The starting design was a nanobody (VHH) of 122 residues, and the modelling found no reliable way for it to sit on its target, a GatB/YqeY domain-containing protein from Alphaproteobacteria. All structures and binding outcomes described here were computational estimates, and none was measured.

Target sequence: MPEHHPEPDHAGQMKARMRLDLKEAMKGKRAEEITVLRVLLAAIDNAEAPDIGSAPLQVAGLSNEVERLALSPEKLRAILAAEIADREQAAAQFAPLGQGERAEALLREAEIVRRYCGG

Starting nanobody: QVQLVESGGGLVQPGGSLRLSCAASGFSISNAMMTWVRQAPGKGPEWIADIFLDGTVFRDDSTKGRFTISRDNAKNTLYLQMTSLKPEDTALYYCTAFDFSGRYSINAKDYRGPGTQVTVSS

Predicted starting complex, target first:
């Protein structure tokens, strides 16, 4: 029983939203948002790739627009949560080293990621 | 050791074309989001285009289809095809790579090449 279109393409919908937001951030020259959105798009793209962490699919006869693995909403949430946690953990490491400005920047990036956590 | 080396720049007349190359070593470009950036004298860096792992391209509207990003994974090389060049396209052009491993470690480094100069002048 094919489930095509019975399940929404959550990752594709999120990437479409992020791509629109990236265009707006570029128009506004909002550097931190640009950086975060490019990272988020890349992270989702990486998780959708067959054989995660390897070359894009290069099967003969397939188009350059590779059919992506469907990500569950739970997996998408986990990707976003990891991006937040990584930044918060790095900020906590940099602050005691006297790098407070770097720590604060990472926390602002985490807040940008939270915009996409929905709910 | 990750290395990116750009080539193909030079002096070209307005309306001309150039194809820039970014040869990568030490990693596979198919495992990274690859990017072209330019920096004109007296200006900050200007993002041109990304190519994602799945081949999806996202590009800045300011070049309005005159610039095309592409890659050849077998040659581990990123390209920027530039057409209808204008004097305002004069800049240092360089590529960057985003790799997920270790990106938030205290020792993480950005990967970019030294750039290739493009000069558009009569």
């Amino acid at each position: 029983m094919p489930e095509h279109h019975p399940e929404p393409d959550h990752a594709g919908q999120m990437k479409a939203r992020m791509r629109l937001d990236l265009k707006e951030a570029m128009k506004g020259k909002r550097a931190e948002e640009i950086t975060v959105l490019r990272v988020l798009l890349a992270a989702i793209d990486n998780a959708e790739a067959p054989d995660i962490g390897s070359a894009p699919l290069q099967v003969a006869g397939l188009s350059n627009e590779v059919e992506r693995l469907a990500l569950s909403p739970e997996k998408l949430r986990a990707i976003l949560a990891a991006e937040i946690a990584d930044r918060e953990q790095a900020a906590a490491q940099f602050a005691p080293l006297g790098q407070g400005e770097r720590a604060e920047a990472l926390l602002r990036e985490a807040e940008i990621v939270r915009r996409y956590c929905g709910g | 050791q990750v290395q990116l080396v750009e080539s193909g720049g030079g002096l070209v007349q307005p309306g001309g074309s150039l194809r820039l190359s970014c040869a990568a070593s030490g990693f596979s470009i198919s495992n990274a989001m690859m990017t072209w950036v330019r920096q004109a004298p007296g200006k900050g860096p200007e993002w041109i285009a990304d190519i994602f792992l799945d081949g999806t391209v996202f590009r800045d509207d300011s070049t309005k289809g005159r610039f095309t990003i592409s890659r050849d994974n077998a040659k581990n090389t990123l390209y920027l095809q530039m057409t209808s060049l204008k004097p305002e396209d004069t800049a240092l052009y360089y590529c960057t790579a985003f790799d997920f491993s270790g990106r938030y470690s205290i020792n993480a480094k950005d990967y970019r090449g030294p750039g290739t100069q493009v000069t558009v002048s009569s």

Residues are numbered sequentially along each chain, not by an antibody scheme. Each mutant was made from the best design so far, called the template, and was compared with it.

## Mutant 1: T35I+L53V+D54N

Binder Thr35 in CDR1 became isoleucine, while in CDR2 Leu53 was shortened to valine and Asp54 became neutral asparagine. Without a settled pose, the old residues had no assignable partners. Set against the target, the mutant showed a predicted loss in affinity. Its pose was also uncertain, so no contact explained the loss.

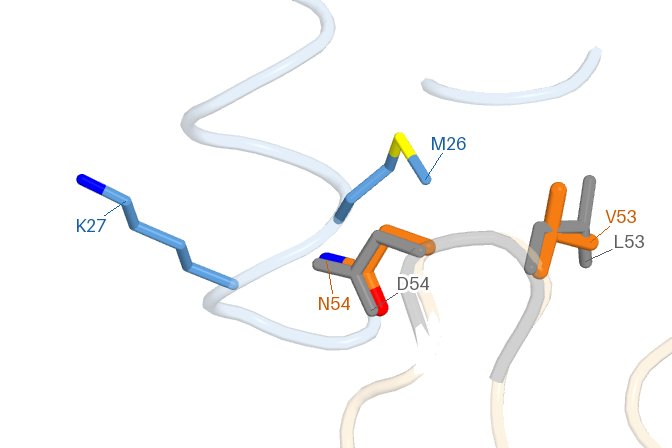
D54N and L53V near target Met26 and Lys27, with the old binder laid onto the new pose, old side chains in gray, new ones in orange and target residues in blue. Dashes in these pictures mark polar contacts in a single prediction; the description keeps to bonds found in a majority of the models.

## Mutant 2: S30F+F52W+I106V

Aromatic bulk was added at binder Ser30 in CDR1 and Phe52 in CDR2, and Ile106 in CDR3 was trimmed to valine. The prediction placed this mutant below the template. No dependable interface emerged, and the effects of the three substitutions could not be separated.

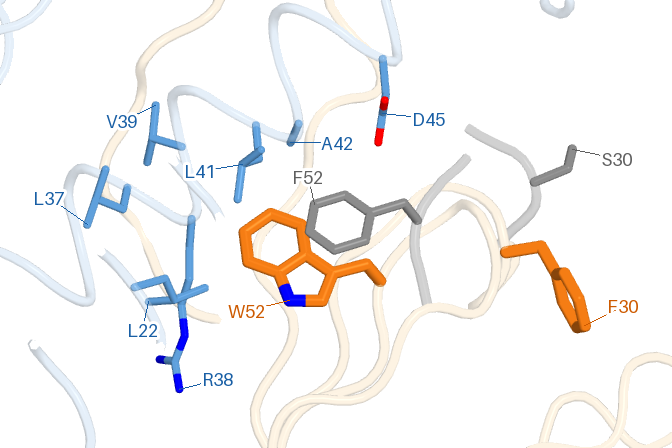
F52W and S30F, with target residues including Leu22, Arg38, Leu41 and Asp45.

## Mutant 3: S30N+D54G+R103M

Binder Ser30 became asparagine, and two charges were removed, those of Asp54 in CDR2 and Arg103 in CDR3. This mutant was expected to bind less tightly than the template. Its placement remained unresolved, which left the cause open.

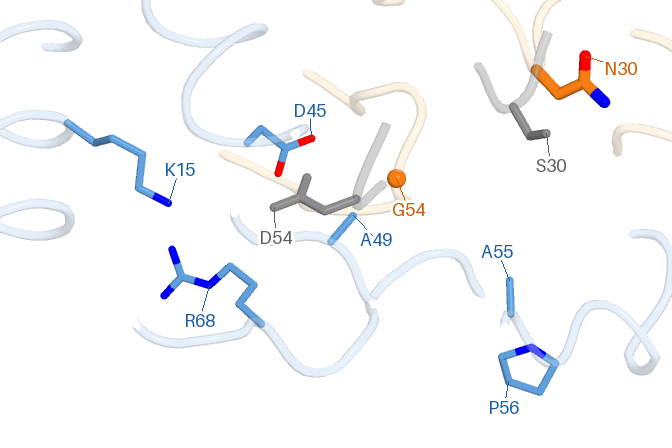
D54G and S30N, with target residues including Lys15, Asp45 and Arg68.

## Mutant 4: N31H

Binder Asn31 in CDR1, which had no defined partner, exchanged its amide for an imidazole ring. The substitution left modelled binding about as it was. His31 rested against target Ile52, but that contact brought no evident benefit, and the template was kept.

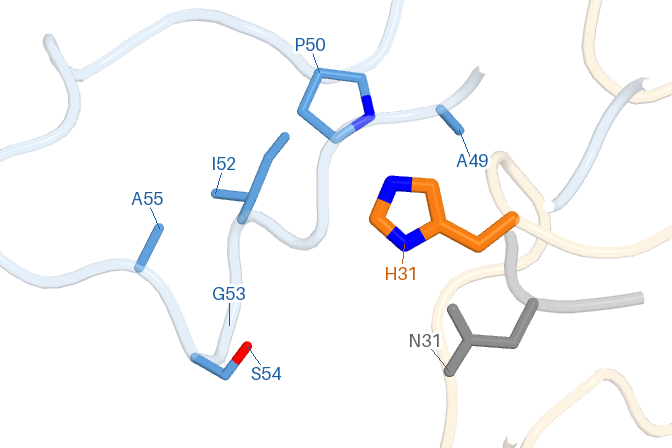
N31H beside target Ala49, Pro50 and Ile52 to Ala55.

## Mutant 5: M33Q+F58Y+F98I

Each binder loop received a substitution: Met33 in CDR1 became polar, Phe58 in CDR2 acquired a hydroxyl, and Phe98 in CDR3 became aliphatic. The computed result was a loss in affinity. With no trustworthy pose before or after, it could not be traced to any contact.

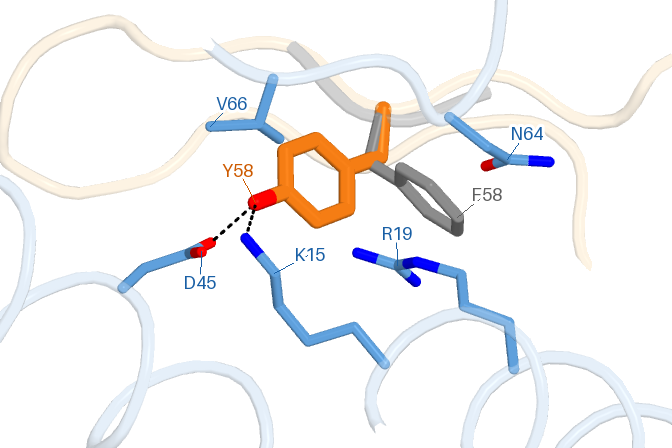
F58Y near target Lys15, Arg19 and Asp45, with the old binder laid onto the new pose.

## Mutant 6: S30I+F52W+F100Y

Three binder side chains were enlarged, Ser30 in CDR1, Phe52 in CDR2 and Phe100 in CDR3. Modelling ranked the mutant below the template, again without a clear pose. F52W had now appeared in two unfavorable combinations, but never alone, so its own effect was unknown.

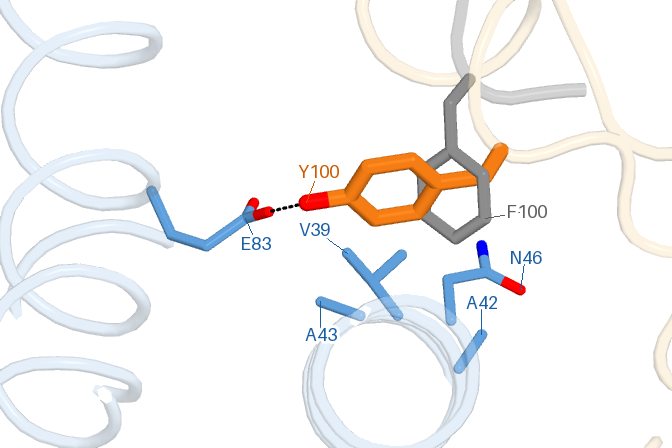
F100Y among target Val39, Ala42, Ala43, Asn46 and Glu83.

## Mutant 7: F52A+D54I+F100Y

Here binder Phe52 was cut back to alanine and Asp54 became hydrophobic, alongside the same tyrosine at position 100. The mutant was predicted to hold the target less tightly than the template did. Its interface was too uncertain to suggest why.

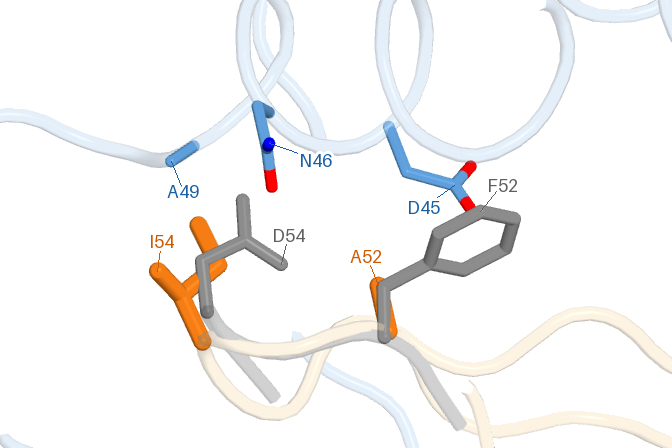
D54I and F52A near target Asp45, Asn46 and Ala49, with the old binder laid onto the new pose.

## Mutant 8: R103K

Binder Arg103 in CDR3 became lysine, keeping the positive charge but replacing the guanidinium group with an amine. This weakened predicted binding. Charge alone apparently did not capture what arginine contributed, although neither residue had reliable contacts to support that inference.

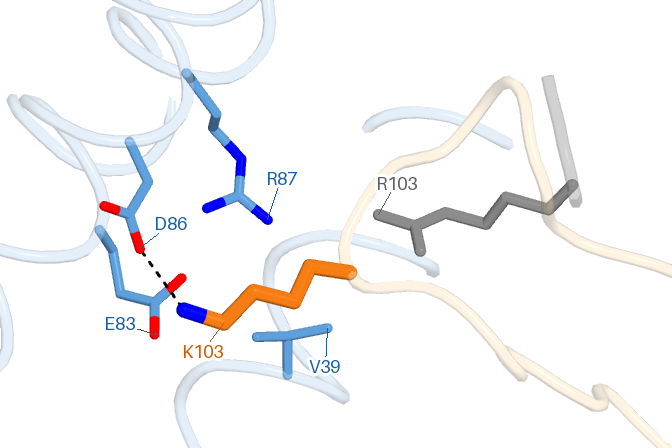
R103K near target Val39, Glu83, Asp86 and Arg87, with the old binder laid onto the new pose.

## Mutant 9: N31S

Binder Asn31 was replaced by the smaller, still polar serine. The calculation showed essentially no change in affinity, and the pose stayed undefined. Since histidine had behaved similarly, position 31 seemed to matter little in this background. The starting design remained the template.

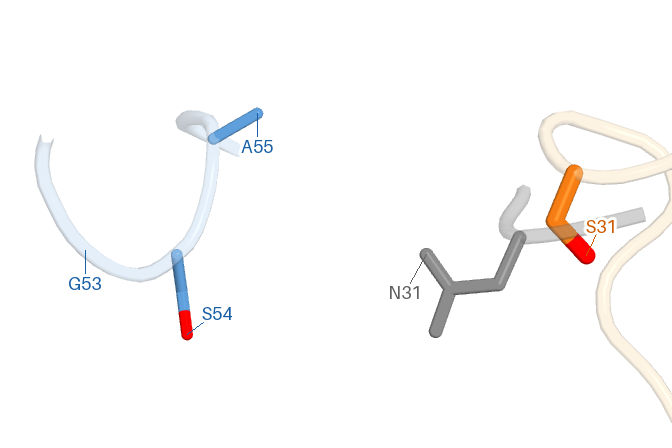
N31S beside target Gly53, Ser54 and Ala55.

## Mutant 10: M33E+A108P+D110E

Binder Met33 in CDR1 became negatively charged glutamate, while in CDR3 Ala108 became proline and Asp110 was lengthened to glutamate. None of the old residues had an established contact. The prediction put this mutant far above the template.

The nanobody now had a defined pose on the target's helices. Binder Glu33 lay against target Arg38 and formed a salt bridge with it, Pro108 packed against target Thr35 and Val39, and Glu110 made no consistent contact. The charge pair plausibly anchored the pose, and proline may have stiffened CDR3, but this mutant alone could not divide the credit. All three substitutions were carried forward in the new template.

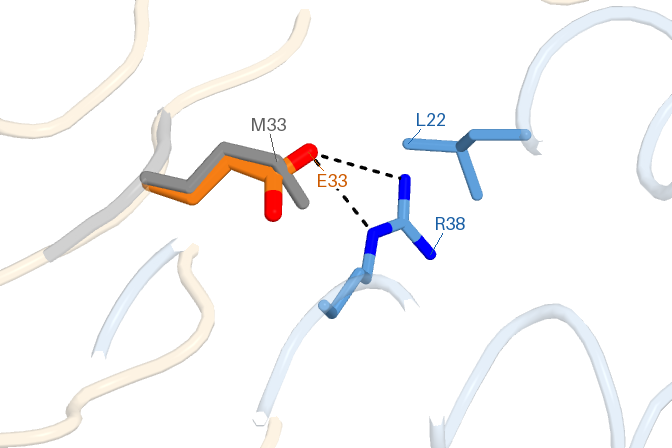
M33E near target Leu22 and Arg38, with the old binder laid onto the new pose.

## Mutant 11: E33N

Binder Glu33, the salt-bridge partner of target Arg38, became the shorter, uncharged asparagine. This mutant was expected to bind far less tightly than the template.

Asn33 hydrogen-bonded to target Asp45 instead, and the pose shifted. Binder Phe98 and Phe100 picked up contacts with target Ala42 and Asn46, while binder Leu53, Asp54 and Thr56 lost theirs with target Ala42, Asp45 and Arg19, respectively. The acid at position 33 therefore seemed to hold CDR2 in register as well as pairing with the arginine.

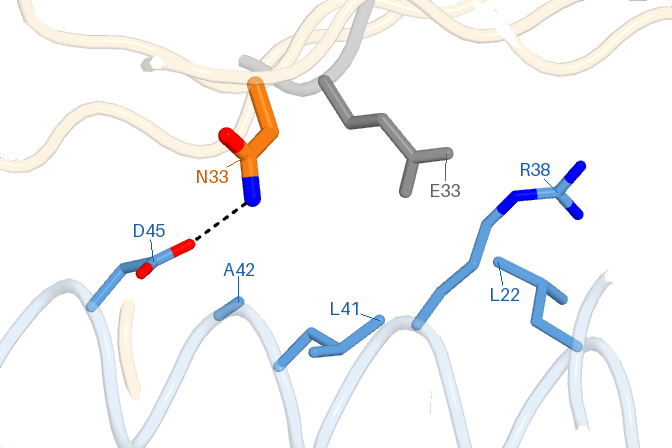
E33N with target Leu22, Arg38, Leu41, Ala42 and Asp45.

## Mutant 12: Y104H

Binder Tyr104 in CDR3, which had no persistent contact with the target, became histidine. The substitution left computed binding essentially unchanged and was not kept. His104 found no regular partner either, suggesting that this position lay outside the working interface.

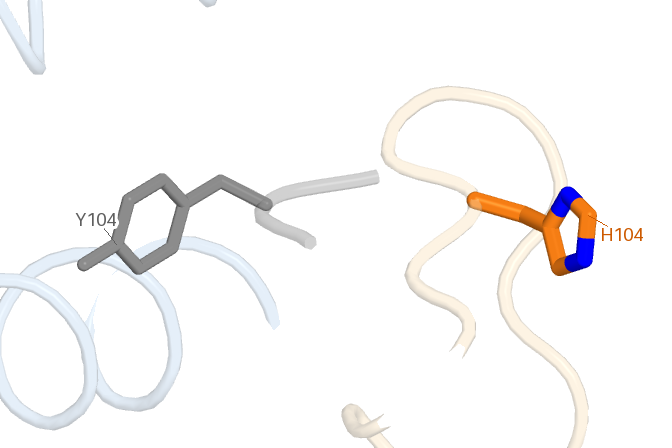
Y104H, with the old binder laid onto the new pose and no target residue near enough to draw.

## Mutant 13: F58Y

Binder Phe58 in CDR2 lay against target Arg19, Leu20 and Lys23, and tyrosine added a hydroxyl to its ring. No appreciable change in affinity was predicted, and the template stayed. Tyr58 only grazed target Arg19. That so much packing could go at so little cost suggested that the phenylalanine ring had offered little net benefit.

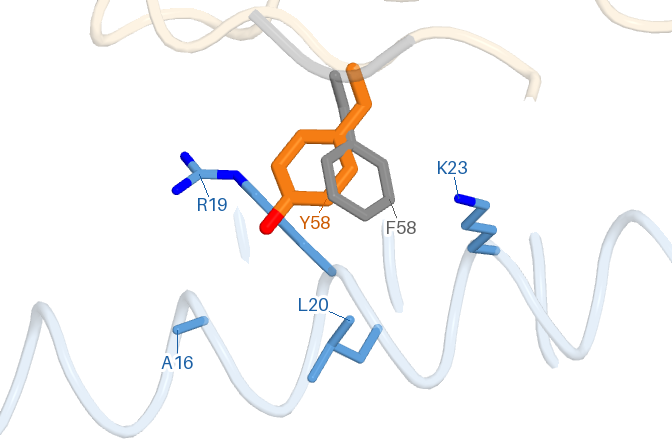
F58Y beside target Ala16, Arg19, Leu20 and Lys23.

## Mutant 14: L53R

Binder Leu53 in CDR2, which touched target Ala42 and Asp45, became long, positively charged arginine. Modelling placed the mutant below the template. Arg53 made a hydrogen bond to target Asn46 in place of the leucine's packing, and binder Asp54 lost its contact with target Asp45. No salt bridge formed with that nearby acid, and the polar contact probably did not repay the lost fit.

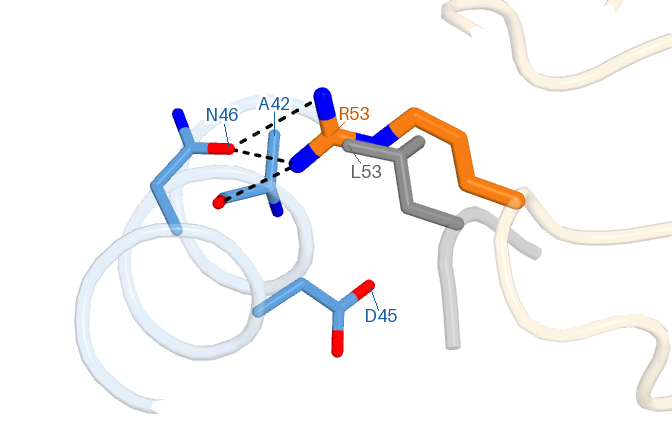
L53R beside target Ala42, Asp45 and Asn46.

## Mutant 15: F58L

Binder Phe58, still resting on target Arg19, Leu20 and Lys23, was changed to the smaller, nonaromatic leucine. This mutant was predicted to bind far more tightly than the template.

Leu58 kept the contacts with target Arg19 and Lys23, and neighboring binder Arg59 gained a backbone hydrogen bond to Lys23. Arginine and lysine have hydrocarbon stems that can support nonpolar packing. Leucine may have fitted those stems while letting the binder's backbone approach in a way that neither aromatic ring allowed. The mutant became the template.

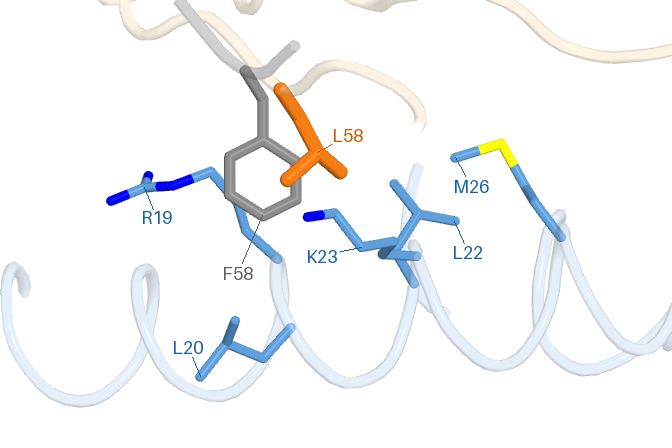
F58L among target Arg19, Leu20, Leu22, Lys23 and Met26.

## Mutant 16: E33D

Binder Glu33, which both packed and paired with target Arg38, was shortened by one methylene group. The substitution strengthened modelled binding and was carried forward. Asp33 retained the salt bridge without the packing. A shorter acid has less flexibility to lose on binding, which might explain the gain. Asparagine, of similar size, had fared much worse than glutamate, so charge appeared to be the main requirement and length a refinement.

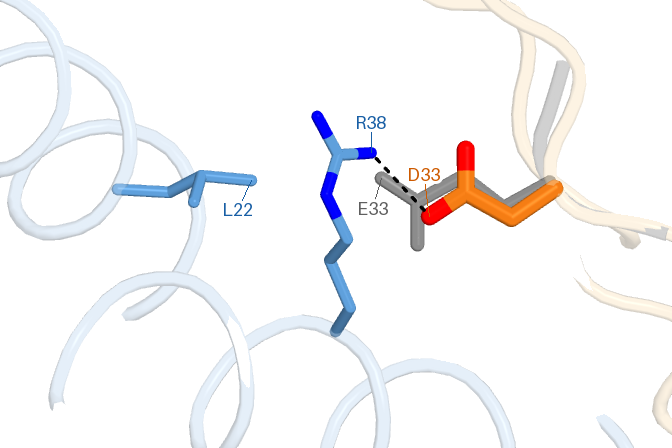
E33D beside target Leu22 and Arg38.

## Mutant 17: F52L

Binder Phe52 in CDR2, whose ring reached target Arg19, Leu22 and Leu41, became leucine. The computed affinity was about the same, and the template was retained.

Of those partners, Leu52 kept only Leu22. Elsewhere, binder Trp47 and Phe98 gained packing with target Lys27 and Thr35, and binder Thr56 hydrogen-bonded to target Arg19. Binder Leu53 lost touch with target Asp45, while binder Asp54 gave up both its salt bridge to target Lys15 and its unfavorable closeness to target Glu48. These gains and losses seemed to cancel.

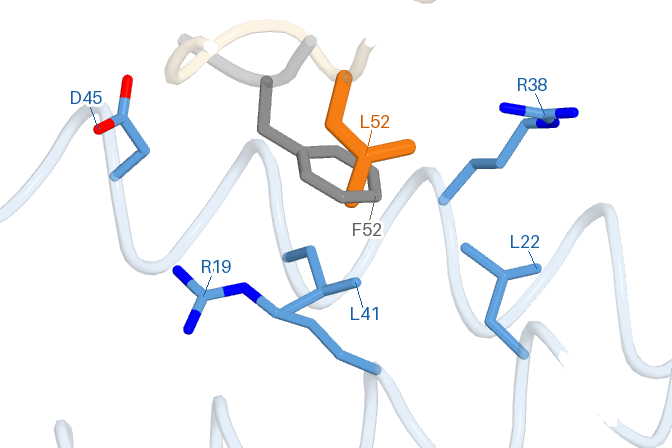
F52L among target Arg19, Leu22, Arg38, Leu41 and Asp45.

## Mutant 18: L53Y

Binder Leu53, seated on target Ala42 and Asp45, became the larger, aromatic tyrosine. The prediction placed this mutant far below the template.

Tyr53 kept both partners and added a hydrogen bond to Asp45, and binder Phe98 gained contacts with target Thr35 and Val39. However, binder Phe52 came away from target Leu41, and binder Asp54 lost its salt bridge to target Lys15 and its packing on Asp45. As with arginine, a bulkier residue seemed to disturb its CDR2 neighbors. F52L had lost some of the same contacts without penalty, so they did not fully explain the size of the drop.

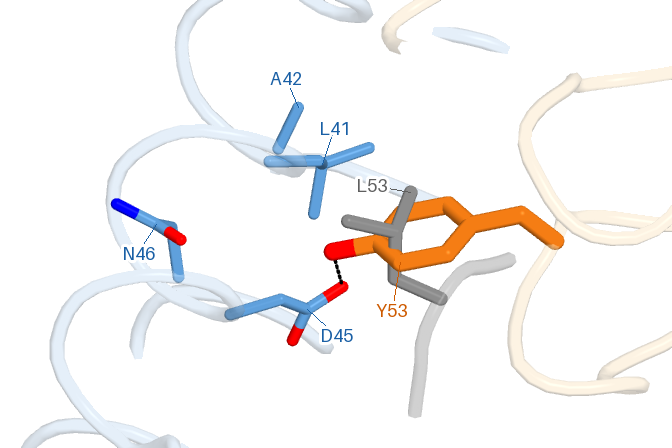
L53Y beside target Leu41, Ala42, Asp45 and Asn46.

## The final design

The best design was mutant 16, which carried M33D+F58L+A108P+D110E relative to the start. It had a confidently modelled interface and was predicted to bind far better than the starting nanobody.

Final nanobody: QVQLVESGGGLVQPGGSLRLSCAASGFSISNADMTWVRQAPGKGPEWIADIFLDGTVLRDDSTKGRFTISRDNAKNTLYLQMTSLKPEDTALYYCTAFDFSGRYSINPKEYRGPGTQVTVSS

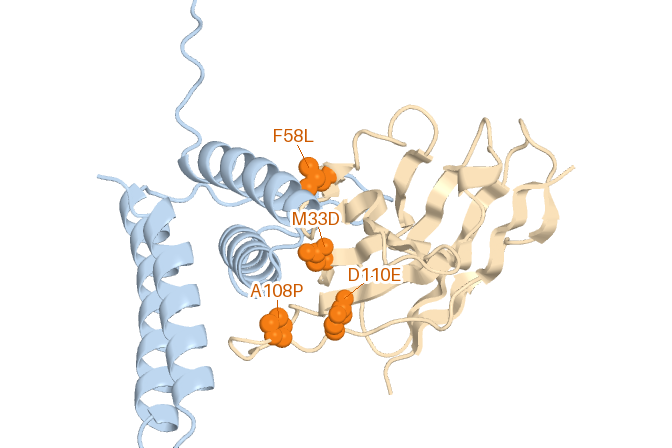
The whole final complex, with the target in pale blue, the binder in pale orange and the side chains that differ from the start as orange spheres.

The predictions favored a binder that met the target's basic residues with acids. Binder Asp33 and Asp50 both paired with target Arg38, and aspartate was the best residue tried at position 33. Binder Asp54 paired with target Lys15, although it lay near the like charges of target Asp45 and Glu48, and framework Asp61 paired with target Lys23 and Lys27.

Around these charges, the predictions favored moderately sized hydrophobic side chains in CDR2: leucine at 58 against target Arg19, Leu22 and Lys23, leucine at 53 against target Ala42 and Asp45, and either phenylalanine or leucine at 52 against target Leu22. Further packing, never tested by a single substitution, joined binder Trp47 to target Met26, Phe98 to Arg38, Phe100 to Val39 and Ala42, Ile106 to Arg87 and Leu106, and Pro108 to Val39. The choices the predictions disfavored were a neutral amide at binder position 33, an aromatic ring in place of leucine at 58, and a long or bulky residue at 53, even when it offered a new hydrogen bond.